# Side-chain replacements in a minibinder against IF-1

The target was bacterial translation initiation factor IF-1.

Target sequence: MAKEEAIEMNGTVLDTLPNTMFRVELENGHVITAHISGKMRKNYIKILTGDTVKVELTPYDLSKGRITFRET

Starting minibinder sequence: SNYELGVYLASLVLGVLNGDEEALEAFGNYLSPDEVAEIRREGEKVDQNSADSKAHFLIQAESILINSDRFKDDDDMIDEIDDAIDELIFDVYR

Predicted starting complex, target first:
């Protein structure tokens, strides 16, 4: 599996979901499902509704992404 | 390379998800016996008919890897593990 160039976007967390997943409204208005990165979980970063986050979108399904940073 | 190792470790996690005992044995090359036992215990909980259960296992297995003695201080390797496992997580919902 070859690594592909990731698309990064900012978004706002709308809801928390099971299994450390979140609904995120991206800056372009689209709503996606995102999973918190393992590195953020390792550092005990908590994601709450209303937080602004940076998301890397998956190349195969742009409705899904990974949260890599939480802005305060 | 870190990329290749990350993809390989993800393939072992997927193997454990699918009940492959050889994948657990291969983890012994990277993880302590206690860490391998943790992955085995999480794998035993998986409901093969539940995407949520499979995703839960993948998340727990990743946590064990990135907190392991071998990888806990290797930020570059952690990034590669995270990238590879995240693709598996979304695949279970596909």
């Amino acid at each position: 599996m070859a690594k592909e160039e990731a698309i990064e976007m900012n978004g706002t967390v709308l809801d928390t979901l099971p299994n450390t997943m979140f609904r995120v409204e991206l800056e372009n208005g689209h709503v996606i499902t995102a999973h918190i990165s393992g590195k953020m979980r390792k550092n005990y970063i908590k994601i709450l509704t209303g937080d602004t986050v940076k998301v890397e979108l998956t190349p195969y399904d742009l409705s899904k992404g990974r949260i890599t940073f939480r802005e305060t | 390379s870190n990329y290749e190792l990350g993809v390989y470790l993800a393939s072992l996690v997927l193997g454990v998800l699918n009940g492959d005992e050889e994948a657990l044995e291969a983890f012994g090359n990277y993880l302590s016996p206690d860490e391998v036992a943790e992955i085995r215990r999480e794998g035993e909980k998986v409901d093969q008919n539940s995407a949520d259960s499979k995703a839960h296992f993948l998340i727990q297995a990743e946590s064990i890897l990135i907190n392991s003695d071998r990888f806990k201080d290797d930020d570059d390797m952690i990034d590669e593990i995270d990238d590879a496992i995240d693709e598996l997580i979304f695949d279970v919902y596909r």

All structures and binding changes came from computational prediction, and none was measured.

## p.Ala55Val

Compared with the starting design, p.Ala55Val produced about equivalent predicted binding. The binder could not be placed reliably on the target with either alanine or the larger valine at this helix 4 position, so no contacts could be compared. The starting sequence remained the working design.

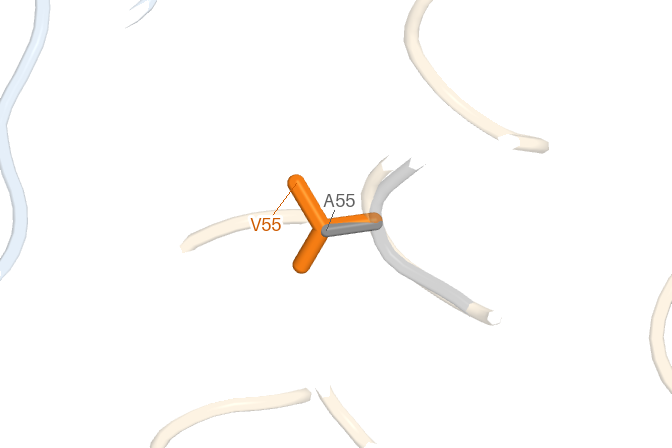
The p.Ala55Val site, with the old binder overlaid on the new pose, the old side chain gray and the new one orange; target residues, otherwise blue, are too distant to appear. Each close-up shows one of several predicted models, with close polar atoms joined by dashes; a bond that most other predictions lack is treated as absent in the text.

## p.Asp82Asn

The p.Asp82Asn variant underperformed the working design in the predictions and was dropped. It removed a negative charge from helix 5, but neither sequence had a dependable docking arrangement to explain the decline.

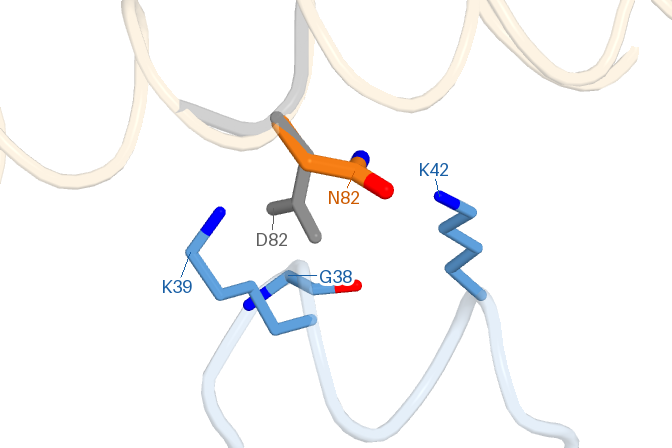
The p.Asp82Asn site near target Gly38, Lys39 and Lys42, with the old binder overlaid on the new pose.

## p.Ser63Thr + p.Asp83Arg

Together, p.Ser63Thr + p.Asp83Arg greatly strengthened predicted binding. The binder now took a well-defined position, with Thr63 in helix 4 hydrogen-bonded to target Arg41. Arg83 in helix 5 formed a salt bridge with target Glu56 and lay against target Arg66 despite their shared charge. Removing an acid near Glu56 may have helped, although neither replacement was tested alone. Both entered the working design.

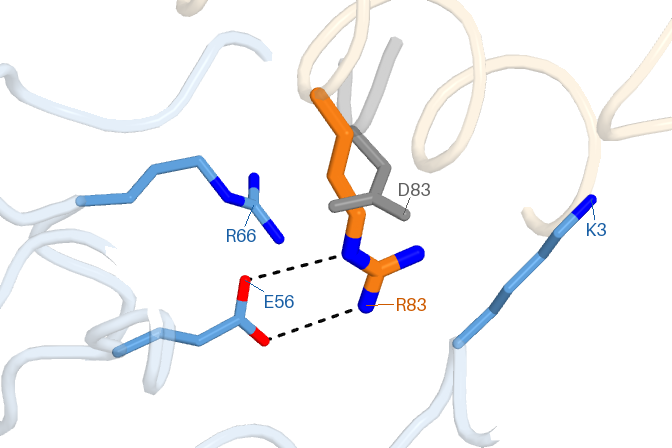
The p.Asp83Arg site with target Lys3, Glu56 and Arg66.

## p.Ile59Glu

Relative to the working design, p.Ile59Glu gave looser predicted binding. Ile59 in helix 4 had rested against target Asn19 and His35. Glutamate kept those contacts and added hydrogen bonds to target Thr20, His35 and Arg41, the last through backbone. However, binder Phe90 lost target Ala34 and His35, and binder Glu87 lost its salt bridge to target Lys64. These losses, perhaps with the cost of partly burying a charge, seemed to outweigh the gains. Ile59 stayed.

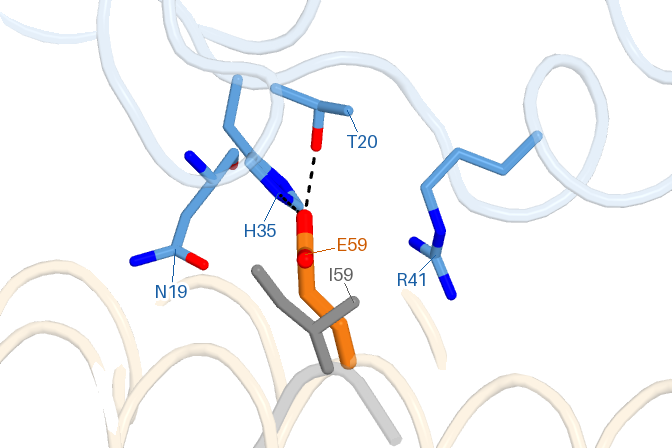
The p.Ile59Glu site with target Asn19, Thr20, His35 and Arg41.

## p.Asp76Glu

The p.Asp76Glu variant roughly matched the working design in computed binding. Neither acid made lasting contact with the target from this helix 5 position, which probably made the extra length unimportant. Asp76 was retained.

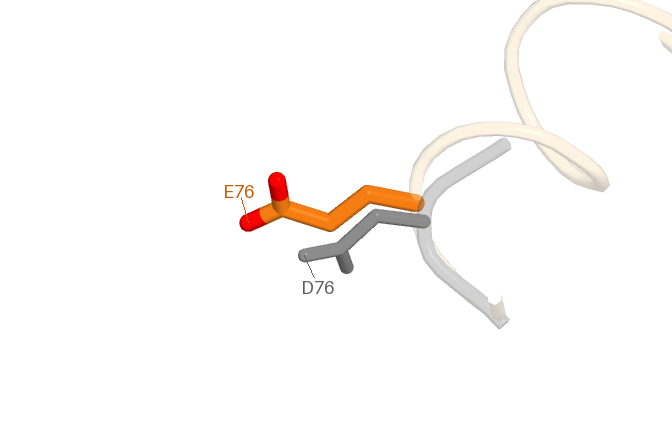
The p.Asp76Glu site, with no target residue near enough to draw.

## p.Asp82Tyr + p.Arg83Glu

The pair p.Asp82Tyr + p.Arg83Glu sharply weakened predicted binding and was discarded. In helix 5, Asp82 had touched target Ser37, hydrogen-bonded to the backbone of target Gly38 and formed a salt bridge with target Arg66, while Arg83 had paired with target Glu56. The variant no longer docked convincingly. Removing one charge and reversing the other plausibly broke both pairings, but their shares could not be separated.

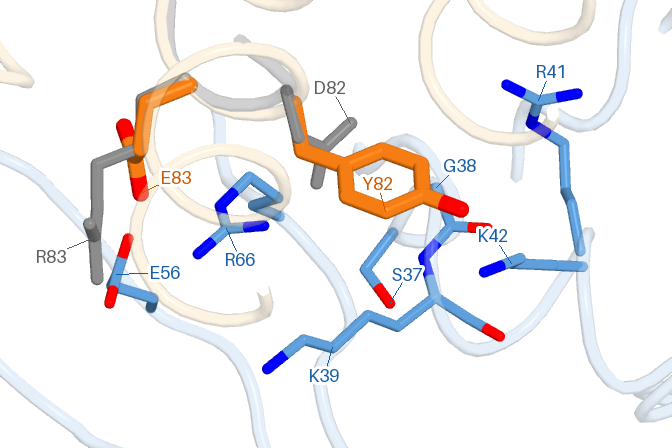
The p.Asp82Tyr + p.Arg83Glu variant overlaid on the earlier pose, near target residues including Ser37, Gly38, Glu56 and Arg66.

## p.Thr63Asp

Compared with the working design, p.Thr63Asp produced tighter predicted binding. The hydrogen bond from this helix 4 position to target Arg41 became a salt bridge, suggesting that a carboxylate suited the positive guanidinium group better than a neutral hydroxyl did. Asp63 was carried forward.

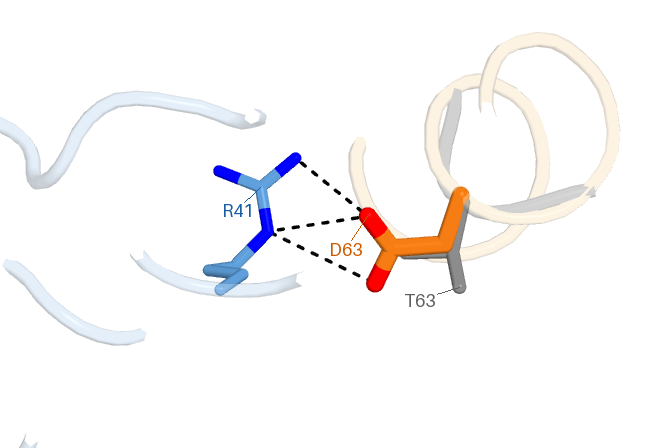
The p.Thr63Asp site with target Arg41.

## p.Ala55Gln

The p.Ala55Gln variant fell far below the working design in predicted binding. Ala55 in helix 4 had only grazed target Asn19, whereas glutamine pressed against it and formed a hydrogen bond. Meanwhile, binder Tyr93 lost its own hydrogen bond to Asn19, and binder Glu87 lost its salt bridge to target Lys64. The longer side chain may have displaced better interactions, so alanine was kept.

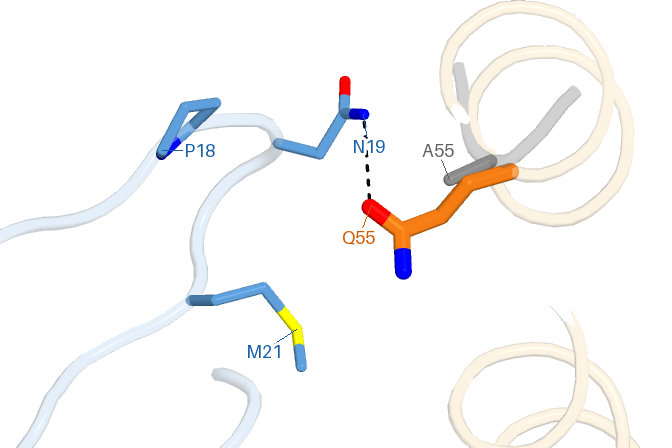
The p.Ala55Gln site with target Pro18, Asn19 and Met21.

## p.Phe90Trp

The p.Phe90Trp replacement weakened modelled binding. Phe90 in helix 5 had nestled against target Met21, Thr33, Ala34, His35 and Lys64, all on strands. Tryptophan lost Ala34 and His35, and the salt bridge from binder Glu87 to target Lys64 also disappeared. The larger ring apparently fitted this surface less well, and Phe90 stayed.

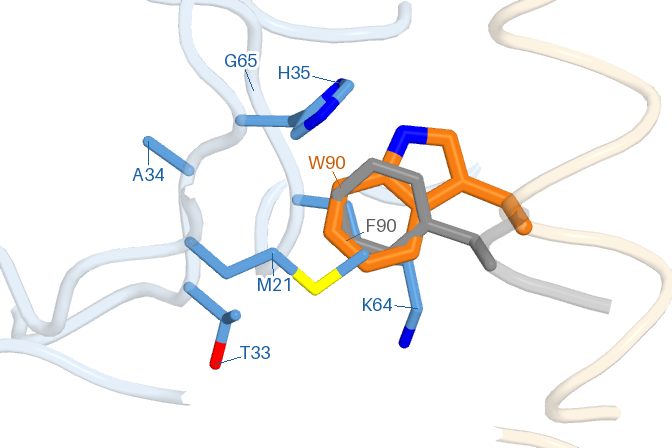
The p.Phe90Trp site with target Met21, Thr33, Ala34, His35, Lys64 and Gly65.

## p.Asp82Val

Against the working design, p.Asp82Val gave much looser predicted binding and was set aside. No reliable bound arrangement remained. Valine's nonpolar side chain could supply neither the hydrogen bond to the target's Gly38 backbone nor the salt bridge to target Arg66, suggesting that Asp82 anchored helix 5.

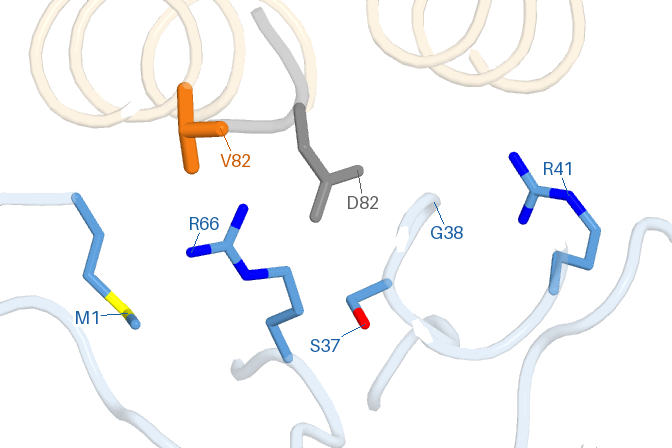
The p.Asp82Val site with target Met1, Ser37, Gly38, Arg41 and Arg66.

## p.Ile78Lys + p.Arg83Lys

The p.Ile78Lys + p.Arg83Lys variant greatly underperformed the working design in the predictions. In helix 5, Ile78 had leaned on target Lys39, whereas Lys78 put a positive charge near target Lys42. Lys83 still touched target Arg66 but lacked the salt bridge to target Glu56, and binder Asp75 lost its hold on target Lys39. Repulsion at position 78 was a plausible contributor, though it was not isolated. Neither replacement was kept.

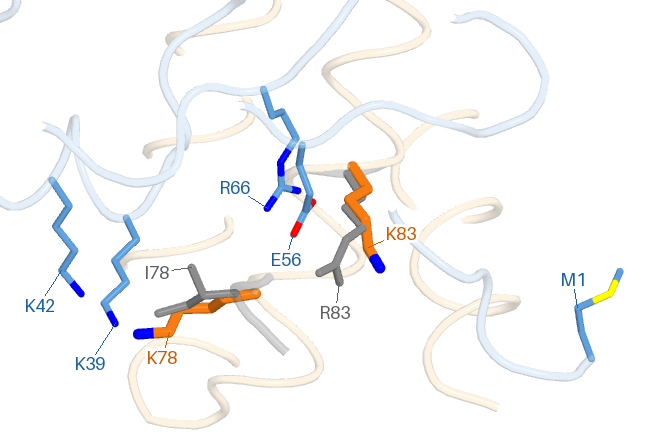
The p.Ile78Lys + p.Arg83Lys sites with target Met1, Lys39, Lys42, Glu56 and Arg66.

## p.Asn67Tyr + p.Phe90His

Combining p.Asn67Tyr + p.Phe90His greatly weakened computed binding. Tyr67 in helix 4 touched target Lys42, as asparagine had. His90 in helix 5 kept target Lys64 and hydrogen-bonded to the target's Gly65 backbone, but gave up Met21, Thr33, Ala34 and His35. The smaller, more polar ring may have covered these strands poorly, although a cost from tyrosine could not be excluded. The pair was dropped.

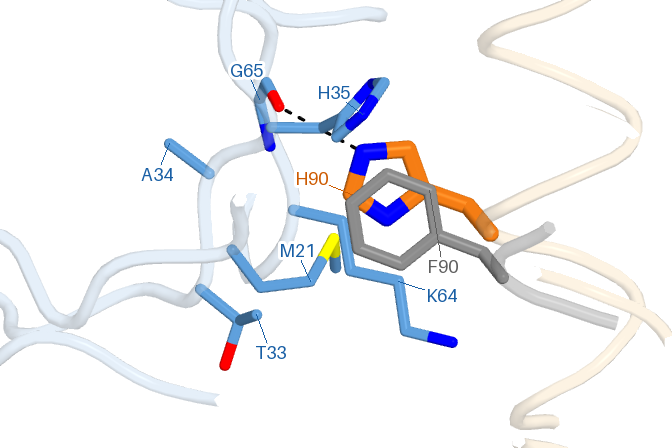
The p.Phe90His site with target Met21, Thr33, Ala34, His35, Lys64 and Gly65.

## p.Glu80Gln

Compared with the working design, p.Glu80Gln gave similar predicted binding and was not adopted. Neither side chain engaged the target consistently from this helix 5 position. Nearby, binder Asp79 switched its salt bridge from target Lys39 to Arg66, and binder Asp75 let go of Lys39, with little apparent net effect.

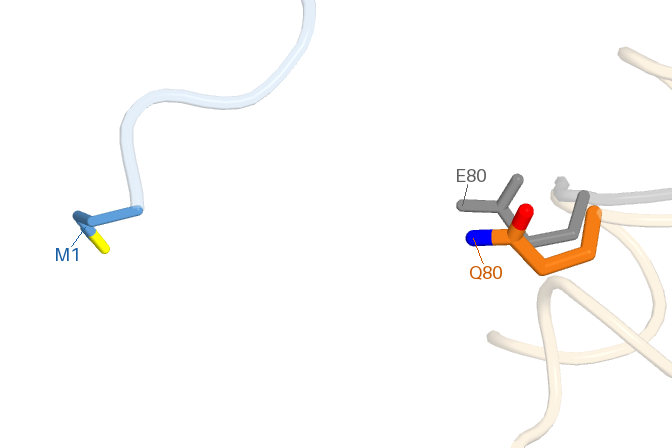
The p.Glu80Gln site with target Met1.

## p.Arg94Gln

The p.Arg94Gln variant outperformed the working design in predicted binding and took its place. Arg94, at the binder's C-terminus, had held a positive charge close to target Lys64. Glutamine made no persistent contact, so the gain probably came from relieving repulsion.

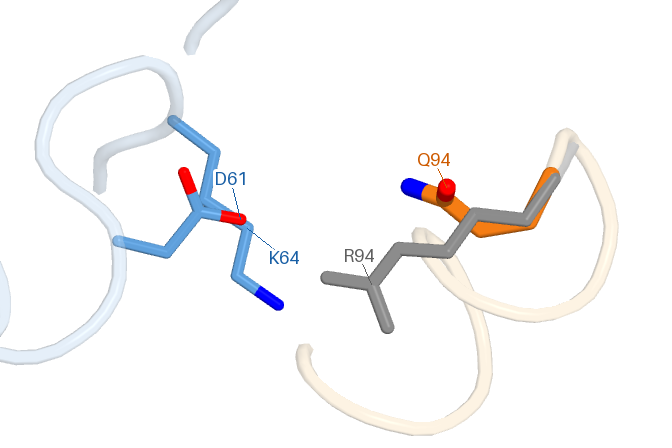
The p.Arg94Gln site with target Asp61 and Lys64.

## p.Asp86Thr

The p.Asp86Thr replacement strengthened predicted binding and was carried forward. Asp86 in helix 5 had hydrogen-bonded to target His35 and touched target Arg66, and threonine kept only the Arg66 contact. Binder Asp79 gained a salt bridge to Arg66, while binder Phe90 exchanged target His35 for Gly65. These mixed changes did not clearly explain the gain, though a neutral side chain may have been easier to shield from water.

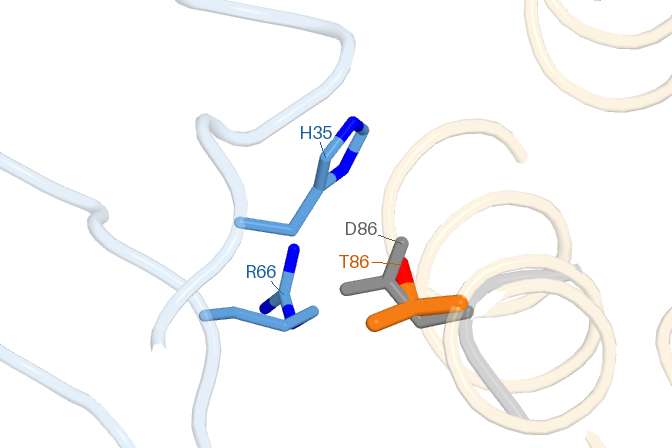
The p.Asp86Thr site with target His35 and Arg66.

## p.Asn67Trp

Relative to the working design, p.Asn67Trp produced roughly equivalent modelled binding. Asn67 in helix 4 had only brushed target Lys42, while tryptophan lay more fully against it. Extra contact with a flexible lysine apparently offered little, and asparagine was retained.

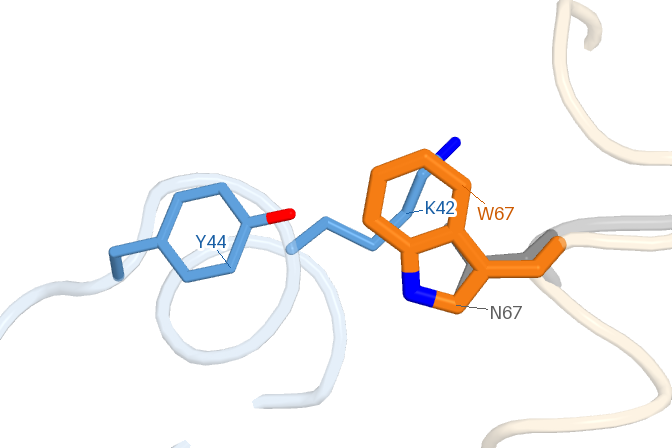
The p.Asn67Trp site with target Lys42 and Tyr44.

## p.Arg83Pro

The p.Arg83Pro variant approximately matched the working design in the predictions. Proline still touched target Arg66. It lost the salt bridge to target Glu56 but also removed a positive charge near target Lys3 and Arg66, and these effects may have cancelled. The bridge thus seemed dispensable, though the tolerance was surprising because proline usually disrupts helices. Arg83 stayed.

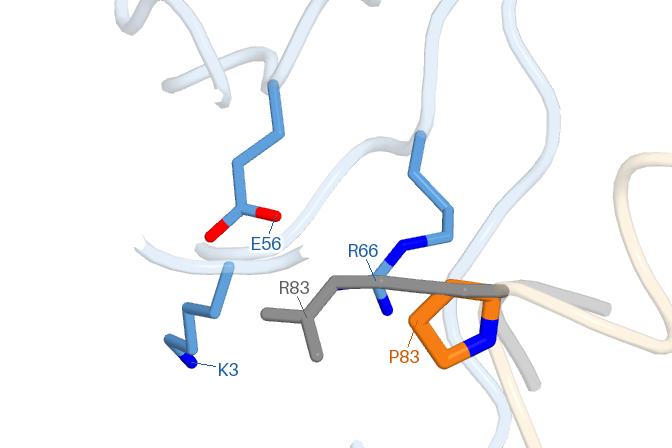
The p.Arg83Pro site with target Lys3, Glu56 and Arg66.

## p.Asp82Leu + p.Arg83Tyr

Together, p.Asp82Leu + p.Arg83Tyr severely weakened predicted binding and were discarded. The binder's placement became uncertain, and neither new side chain could form the former salt bridges to target Arg66 and Glu56. Given the valine result, losing Asp82 could have been sufficient, but Tyr83 was not tested alone.

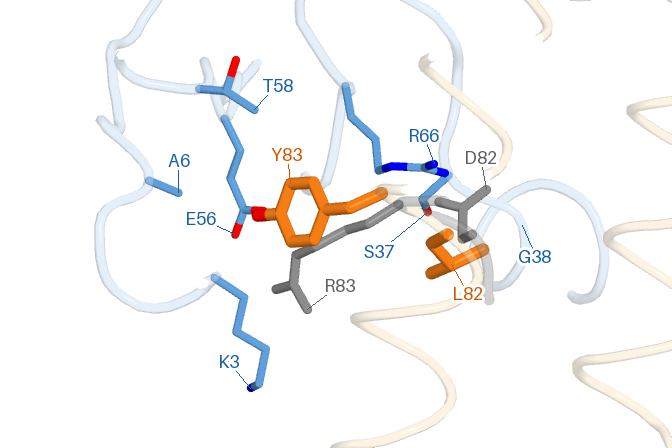
The p.Asp82Leu + p.Arg83Tyr sites near target residues including Ser37, Gly38, Glu56 and Arg66.

## p.Asp82Glu

Compared with the working design, p.Asp82Glu produced far looser predicted binding. Glutamate preserved the salt bridge to target Arg66 and the hydrogen bond to the target's Gly38 backbone, and even reached the backbone of Lys39. However, binder Ile66 and Lys72 lost their backbone hydrogen bonds to target Lys42, which now bonded to binder Asn67. The extra methylene may have pushed the neighbouring interface out of register. Asp82 was retained.

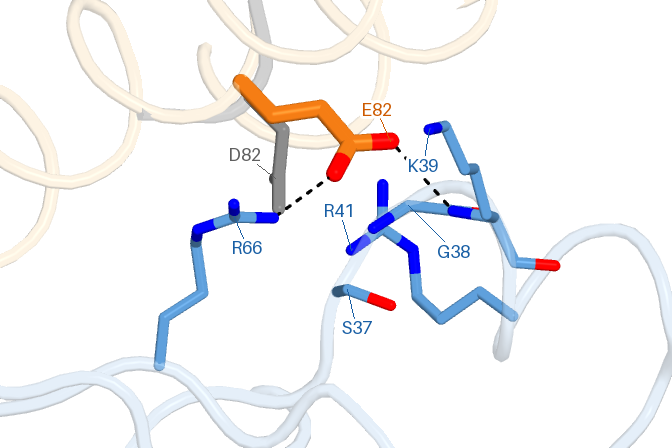
The p.Asp82Glu site with target Ser37, Gly38, Lys39, Arg41 and Arg66.

## Final design: p.Ser63Asp + p.Asp83Arg + p.Asp86Thr + p.Arg94Gln

The best design had a confidently modelled interface and far stronger predicted binding than the start.

Final sequence: SNYELGVYLASLVLGVLNGDEEALEAFGNYLSPDEVAEIRREGEKVDQNSADSKAHFLIQAEDILINSDRFKDDDDMIDEIDRAITELIFDVYQ

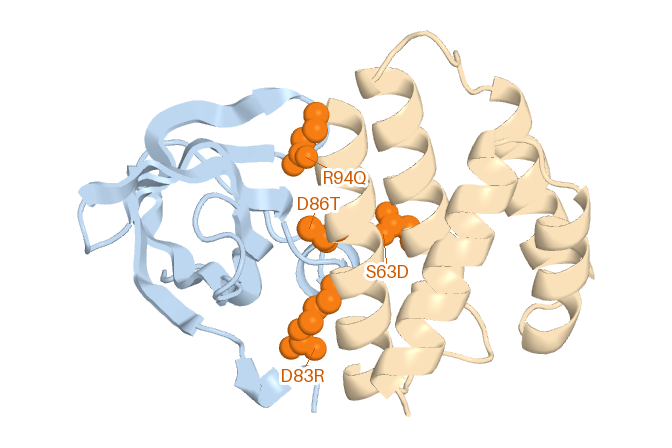
The final complex, with the target pale blue, the binder pale orange and side chains that differ from the start as orange spheres.

## What the predictions favored against IF-1

The predictions favored well-placed acids on helices 4 and 5, facing the target's basic residues. Binder Asp82, linking the target's Gly38 backbone and Arg66, appeared to need both its charge and its short reach, since every variant replacing it fared worse. Binder Asp63 joined Glu62 in pairing with target Arg41, and binder Asp79 paired with target Lys39 and Arg66.

Hydrophobic packing was favored at binder Phe90 on the target's strands, Ile59 beside target Asn19 and His35, and probably Ile78 against target Lys39 and Lys42. Small alanine was preferred at binder position 55, and neutral threonine and glutamine at 86 and 94. Position 83 accepted arginine or proline, while acids there appeared only in poorly placed designs.

The changes to avoid were extra bulk at binder positions 55, 82 and 90, an acid at 59, and probably positive charge beside target Lys42 or Lys64. New hydrogen bonds did not improve predicted binding when they came at the expense of the surrounding fit.